Q: One arginine on the target meets the starting binder through backbone hydrogen bonds, a salt bridge and nonpolar contact all at once. The target is a DUF3305 domain-containing protein from an unclassified Anderseniella, possibly just one domain: MSEGNSIHLSLVYERMASSHPWLDWEWSVRGMMPVADADINSAPRLLERSDQAVRWLGEPSRLDLHRTDLDAYVYNLTSPQPSVYTVAHELDDPVADGLIWKTHLVTMSSYEAEEYMSGDDALIGKLVMQDDVREWLEAFVALHYKDSTFKKRRRDKLDTEEYKFGQESLLELRRRMLASGKPEGELH

The starting design is a 63-residue helical minibinder: SEEARIATLARILIYAILRGRQENIFRLIFSLSDEQLEGVHDYLENMPDPEDREAFRRWLASQ

This is the structural model for those sequences.
């Protein structure tokens, strides 16, 4: 696991026969593989060919973390299934015996990926965040959560240091909210 | 370790509280096991920075 702000990886692209009557093929992003330093300039390559599917390893790409995206990262981490988002653009000419996709973007920000989800001719991937990637993102957020760009409201002078023994725990709060039927976000 | 994970989760939660991101706060709270949530609560009550402890208590009291 990288301790810096970026890691190198390659996406696994898959082609299968299409279930849609107007298309010969369906494409998807099936996974990602870390890339060793010696291999960061590798060309795309065919991984396997079977009767059911053809798979390629795309060219190495970078996944970067940015301090300005902490809100997006927390949104991702708190989702039901934290994910890595990918965007690929179609090549003019196939490479590696049939791959038509070039990796454009790999990001932990769903907001960044959303800009491409309504577009034509892009292949969008959503990959379940593996434990080591999730831990990396969590550590990044934890390291930077006190960024000087935070706007705090501590100048309100409201004092909530009152009797601690009467204060509800987080677990008790969650149980109360489930019992009351109030949905998440109702607390405007 | 689990203790390190609890500390990391607690820092993510206090970040969401400091930013006023109510949806993210509750999404995290509802994603945790009972044991994790108890650990996060204890960690937040004992964070070294008194401003973080006060922000947590104020937010919690307002719910």
């Amino acid at each position: 696991m990288s301790e810096g702000n970026s890691i190198h990886l390659s996406l696994v692209y898959e082609r299968m026969a299409s279930s849609h009557p107007w298309l010969d093929w369906e494409w998807s992003v099936r996974g990602m593989m870390p890339v060793a330093d010696a291999d960061i300039n590798s060309a795309p390559r065919l991984l396997e060919r079977s009767d059911q599917a053809v798979r390629w390893l795309g060219e190495p790409s970078r996944l970067d973390l940015h301090r300005t995206d902490l809100d997006a990262y927390v949104y991702n981490l708190t989702s039901p299934q934290p994910s890595v988002y990918t965007v690929a653009h179609e090549l003019d000419d196939p490479v590696a015996d049939g791959l038509i996709w070039k990796t454009h973007l790999v990001t932990m920000s769903s907001y960044e990926a959303e800009e491409y989800m309504s577009g034509d001719d892009a292949l969008i991937g959503k990959l379940v965040m593996q434990d080591d990637v999730r831990e990396w993102l969590e550590a990044f957020v934890a390291l930077h959560y006190k960024d000087s760009t935070f706007k705090k409201r501590r100048r309100d002078k409201l004092d909530t240091e009152e009797y601690k023994f009467g204060q509800e725990s987080l677990l008790e709060l969650r149980r109360r909210m489930l019992a009351s039927g109030k949905p998440e976000g109702e607390l405007h | 370790s689990e203790e390190a994970r609890i500390a990391t989760l607690a820092r993510i939660l206090i970040y969401a509280i400091l930013r006023g991101r109510q949806e993210n706060i509750f999404r995290l709270i509802f994603s945790l096991s009972d044991e994790q949530l108890e650990g996060v609560h204890d960690y937040l009550e004992n964070m070294p920075d008194p401003e973080d402890r006060e922000a947590f208590r104020r937010w919690l009291a307002s719910q």

How do they fit together?

A: That arginine is Arg174, on a target helix facing the binder's second and third helices. The binder's first helix lies across target Asp71, Val74, Glu138 and Tyr145. Structures and binding effects alike come from evaluating modelled interfaces, not from measurement. Residues named here with numbers up to 63 are the binder's, and the rest are the target's. Each mutant is made from the incumbent, the best design so far.

Q: Does Arg21→Phe/Ile29→His improve complementarity with the target?

A: No, predicted binding worsens greatly. Loop residue Arg21 forms a salt bridge with Asp71, while Ile29, in helix 2, rests against Arg174. The mutant has no reliable pose, so neither replacement can be singled out.

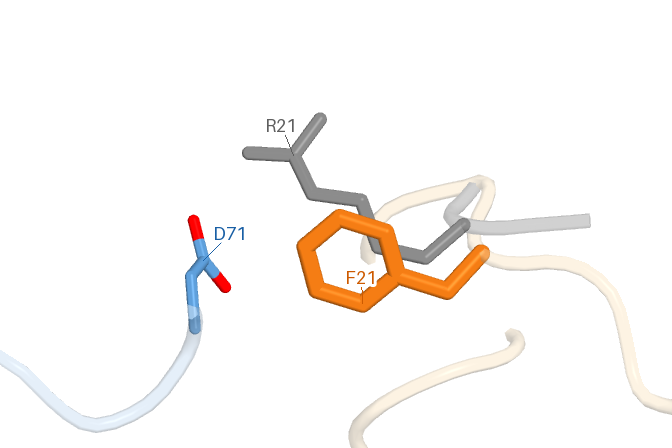
Arg21→Phe near target Asp71, with the mutant overlaid on the earlier pose, the old side chain gray, the new orange and target residues blue. Here and below, any dashes link polar atoms that lie close in one sampled model; the description keeps to bonds found in a majority of the models.

Q: Is there any binding benefit from Phe26→Leu/Phe30→Met?

A: Yes, a predicted benefit, making this the incumbent. In helix 2, Leu26 keeps Met177 but loses Leu173, and Met30 retains Arg174, Met177 and Leu178. Both remain hydrophobic, but the contacts don't explain the gain.

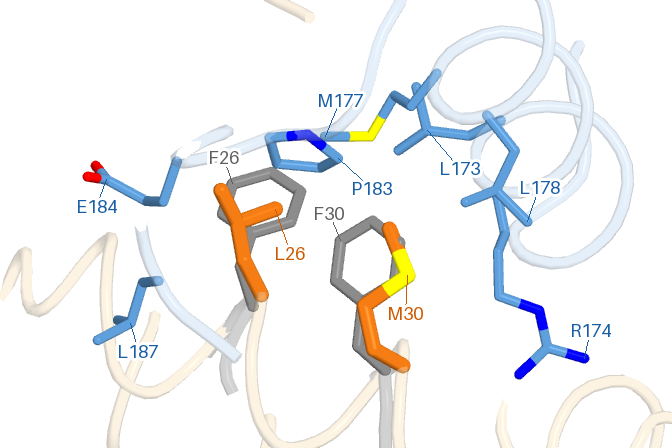
Phe26→Leu/Phe30→Met beside target Leu173, Arg174, Met177 and Leu178.

Q: How would you categorise Thr8→Ser/Arg19→His/Arg21→Met?

A: Strongly affinity-enhancing in the prediction, and all three carry forward. In helix 1, Ser8 only grazes Glu138, which threonine lay against. Both arginines give up salt bridges to Asp71, His19 making little contact and Met21 settling against Val74. A nonpolar contact may suit this patch better than crowded positive charges, though the credit is shared.

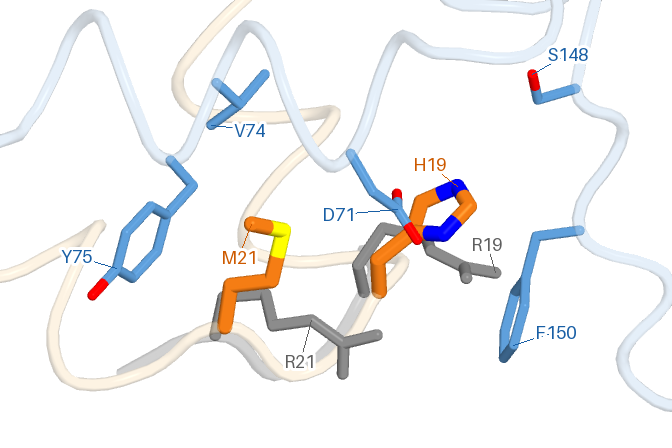
Arg19→His/Arg21→Met near target Asp71, Val74 and Phe150.

Q: Is Leu32→Gln/Ala61→His a better, worse or equivalent binder?

A: Worse, as modelled. Loop position 32 keeps its backbone hydrogen bond to Arg174, and His61, in helix 4, reaches Tyr163 where alanine skimmed Gln167. These contacts leave the decline unexplained.

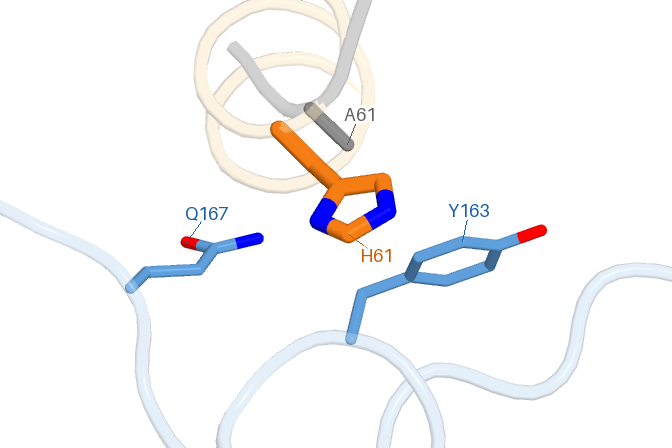
Ala61→His near target Tyr163 and Gln167.

Q: Is Ile12→Lys/Tyr15→Phe/Leu26→Ser a poorer binder than the incumbent?

A: Yes, it is predicted to be far poorer, with no trustworthy pose. It puts charge where Ile12 meets Val74 and Val141, removes the Tyr15 hydroxyl that bonds to Asp71, and shrinks the side chain facing Met177. Any of these could contribute.

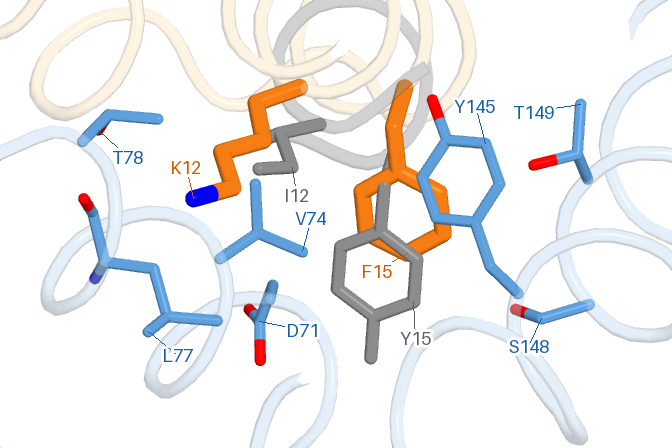
Ile12→Lys/Tyr15→Phe near target Asp71, Val74 and Tyr145.

Q: Would Ile14→Leu/Ile25→Ala be worth keeping?

A: Yes, computed binding improves, and it becomes the incumbent. Leu14 lies against Tyr145 as isoleucine did, position 25 has no lasting target contact either way, and Asp52 gains contact with Lys146. Leucine and alanine favor helices more than isoleucine does, which may help.

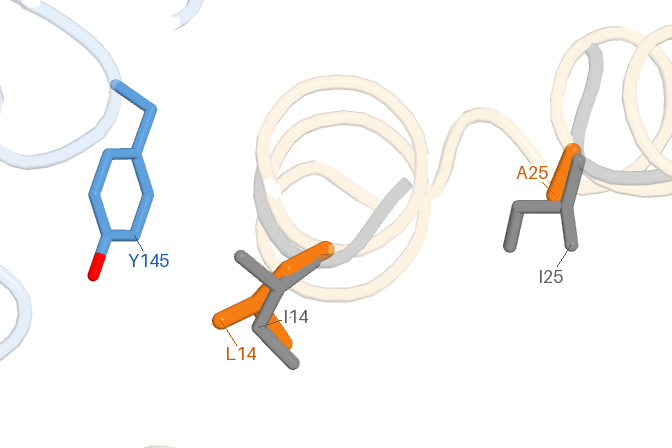
Ile14→Leu/Ile25→Ala, with target Tyr145.

Q: Does Tyr15→Thr/Glu45→Met improve the fit?

A: No, predicted binding worsens sharply. Tyr15 spans Leu70, Asp71, Val74 and Tyr145 and hydrogen-bonds to Asp71, whereas threonine keeps only Val74. Position 45, in helix 3, stays off the target, so the lost tyrosine is the likelier cause.

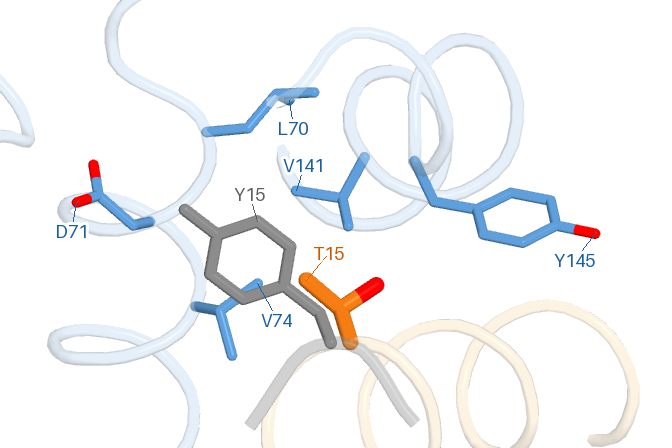
Tyr15→Thr among target Leu70, Asp71, Val74 and Tyr145.

Q: Any benefit from Leu26→Lys/Leu60→Ala?

A: No predicted benefit, and no real harm. Lys26 still meets Met177, plausibly through its hydrocarbon stem. Ala60 loses leucine's hold on Ser169 and Leu173, which seems dispensable. The incumbent stays.

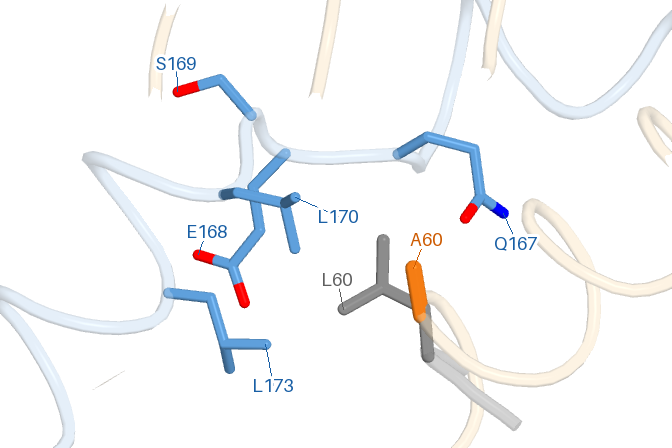
Leu60→Ala near target Ser169 and Leu173.

Q: Which category does His19→Met/Ile29→Tyr fall into?

A: Affinity-reducing, by prediction. The pose shifts, and Met19 reaches Lys152 where histidine only brushed the target. Tyr29 loses isoleucine's contacts with Leu170 and Arg174, including the backbone hydrogen bond. A ring may fit poorly there, as the His29 mutant also suggests.

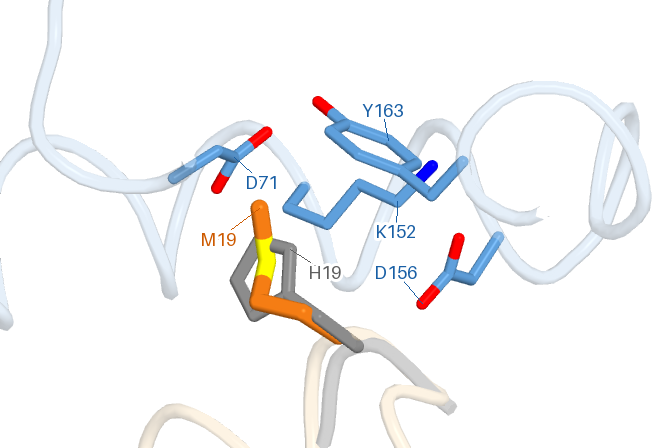
His19→Met near target Asp71 and Lys152, with the old binder overlaid on the new pose.

Q: Is Glu45→Pro/Arg57→Val better, worse or equivalent?

A: Predicted to be equivalent, so it is not adopted. Position 45 remains away from the target. Val57, in helix 4, sits more closely against Tyr163 than arginine did, without evident reward.

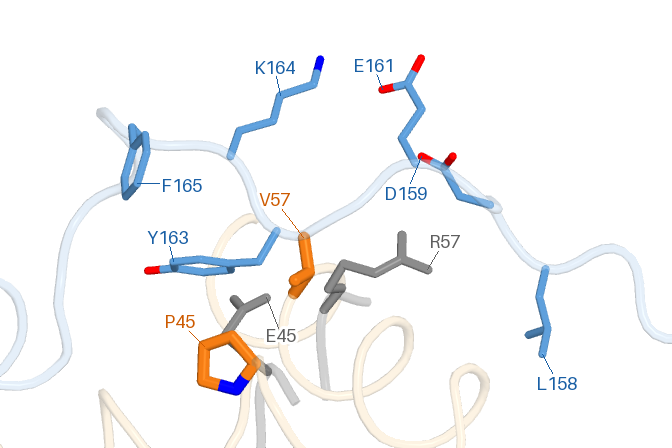
Glu45→Pro/Arg57→Val, with target Tyr163 and Lys164.

Q: Does Leu18→Gln/Met30→Phe bind more poorly than the incumbent?

A: No, it is modelled as equivalent. Gln18 trades leucine's contact with Phe150 for a glancing one with Lys152. Phe30 covers Arg174, Met177 and Leu178 just as methionine does, so either hydrophobic side chain seems acceptable.

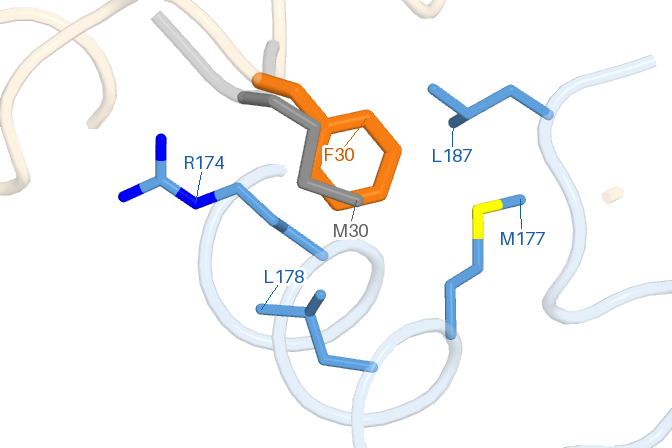
Met30→Phe against target Arg174, Met177 and Leu178.

Q: Is Leu14→Val/Leu26→Phe worth adopting?

A: Not especially; predicted binding barely changes. Val14 still meets Tyr145, and Phe26 still meets Met177. Both sites appear to accept nonpolar side chains of different sizes.

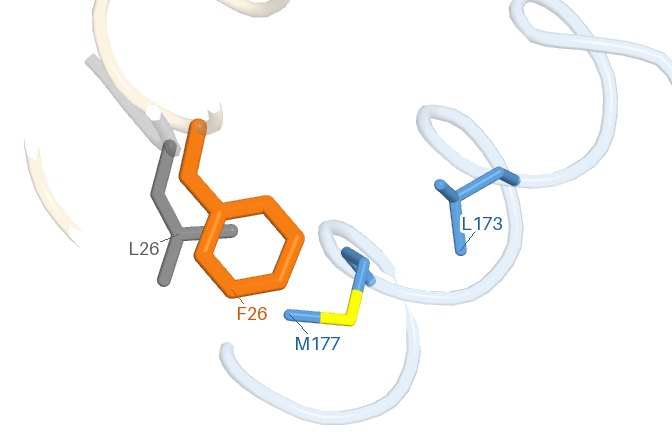
Leu26→Phe beside target Leu173 and Met177.

Q: Does Leu13→Phe/Arg58→Leu improve complementarity?

A: No, computed binding is essentially unchanged. Position 13 only brushes Leu170 before and after, and position 58 loses a faint contact with Leu158. Both look peripheral, and the incumbent stands.

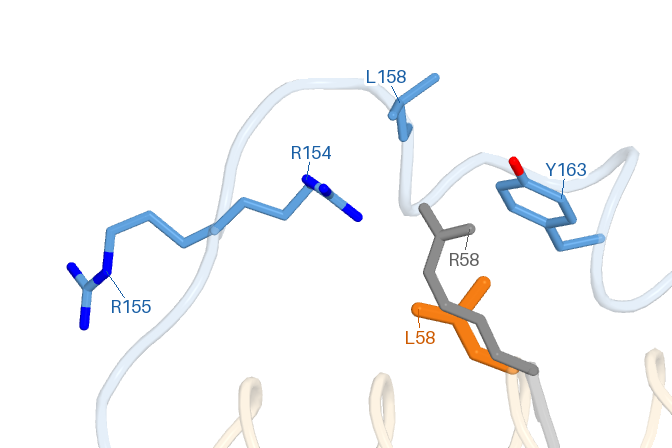
Arg58→Leu near target Arg155 and Leu158.

Q: Does Ser8→Tyr/Leu32→Gln bring any binding benefit?

A: None. It is a large predicted liability. Tyr8 still touches Glu138 and Gln32 keeps its backbone bond, but Ile12 loses Glu138 and Ile29 loses its snug fit against Arg174. The bulky ring may displace helix 1, though Gln32 also appears in an earlier weaker mutant.

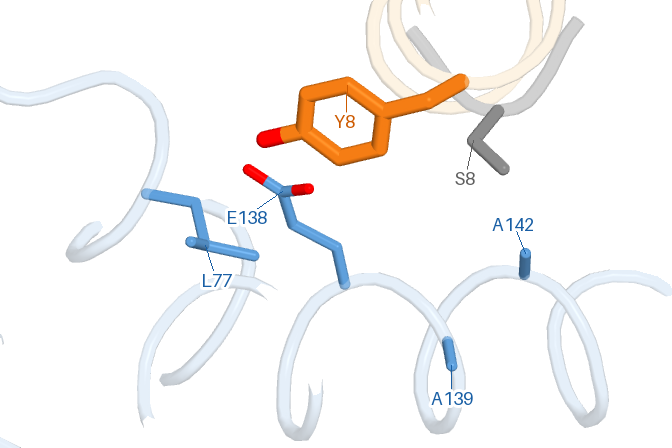
Ser8→Tyr beside target Glu138, Ala139 and Ala142.

Q: How do you classify Ser8→Asp/Asn24→Ser/Glu45→Lys?

A: Strongly affinity-reducing in the prediction, with no dependable pose. Asp8 would put negative charge beside Glu138, and shortening Asn24, in helix 2, could break its hydrogen bond to Thr78. Lys45 reverses a charge outside the interface. Their effects can't be separated.

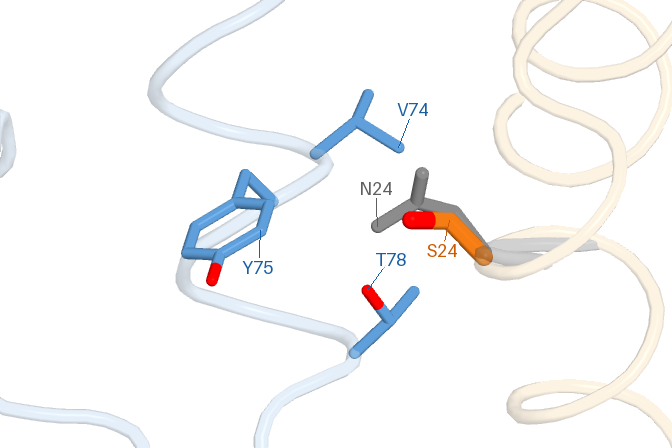
Asn24→Ser near target Val74, Tyr75 and Thr78, with the mutant overlaid on the earlier pose.

Q: How does Glu51→Lys/Glu54→Gln compare with the incumbent?

A: It is an equivalent binder, as modelled, and is not kept. In helix 4, position 51 sheds both an unfavorable approach to Asp156 and a contact with Phe150. Gln54 gains Leu158 and a hydrogen bond to the Asp159 backbone. Gains and losses may cancel.

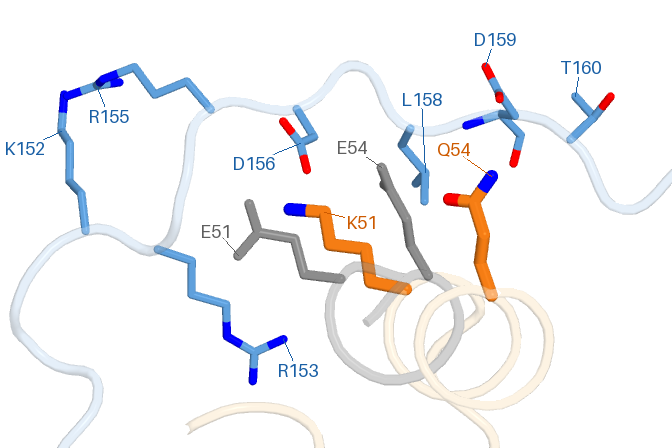
Glu51→Lys/Glu54→Gln near target Asp156, Leu158 and Asp159.

Q: Is Ser8→Phe/Arg11→Phe/Glu54→Leu a poorer binder?

A: Yes, far poorer in the prediction. Phe8 stays against Glu138, Phe11 keeps Tyr145 but loses Ala142, and Leu54 makes only fleeting contact. Ile12 loses Glu138 and Val141, and Leu14 loses Tyr145, again suggesting that bulk pushes helix 1 out of place.

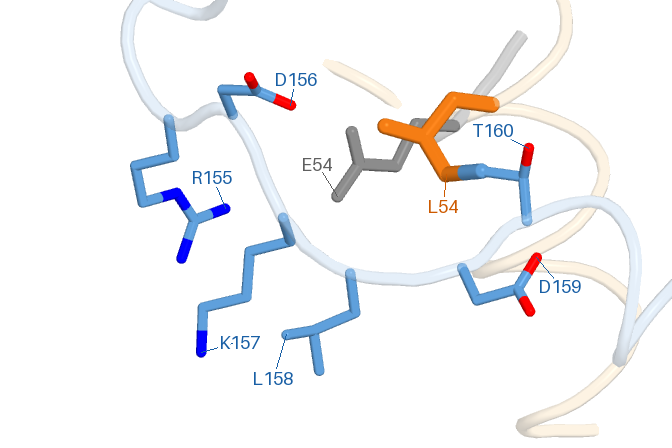
Glu54→Leu near target Lys157, Leu158 and Thr160.

Q: Which design is best overall?

A: The one carrying Thr8→Ser/Ile14→Leu/Arg19→His/Arg21→Met/Ile25→Ala/Phe26→Leu/Phe30→Met. It has a confidently modelled interface and is predicted to bind far better than the start: SEEARIASLARILLYAILHGMQENALRLIMSLSDEQLEGVHDYLENMPDPEDREAFRRWLASQ

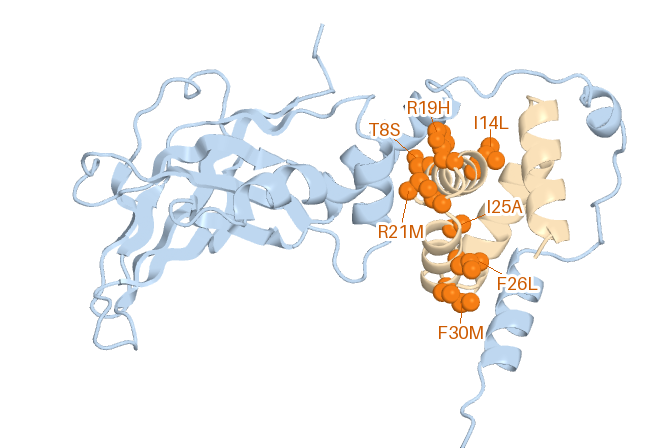
The final complex, with the target pale blue, the binder pale orange and side chains that differ from the start as orange spheres.

Q: What does this target want from a binder?

A: Along helix 1, the predictions favor a small neutral residue at 8, nonpolar side chains at 12 and 14, and Tyr15, whose ring covers Leu70 and Val74 while its hydroxyl bonds to Asp71. Nearby, they favor His19 and Met21 over arginines, in combination with Ser8.

Around target Arg174, they favor Ile29, Leu32 and a large hydrophobic residue at 30, with leucine, phenylalanine or lysine tolerated at 26. Asp34 and Asp52 supply salt bridges to Arg174 and Lys146, and Leu37 covers Leu170 and Leu171, though these positions are never varied. Extra contacts from helix 4 bring no predicted gain.

Because replacements come in groups, each warning is an inference. The predictions disfavor rings or negative charge at 8, charge at 12, rings at 29, glutamine at 32 and any loss of Tyr15.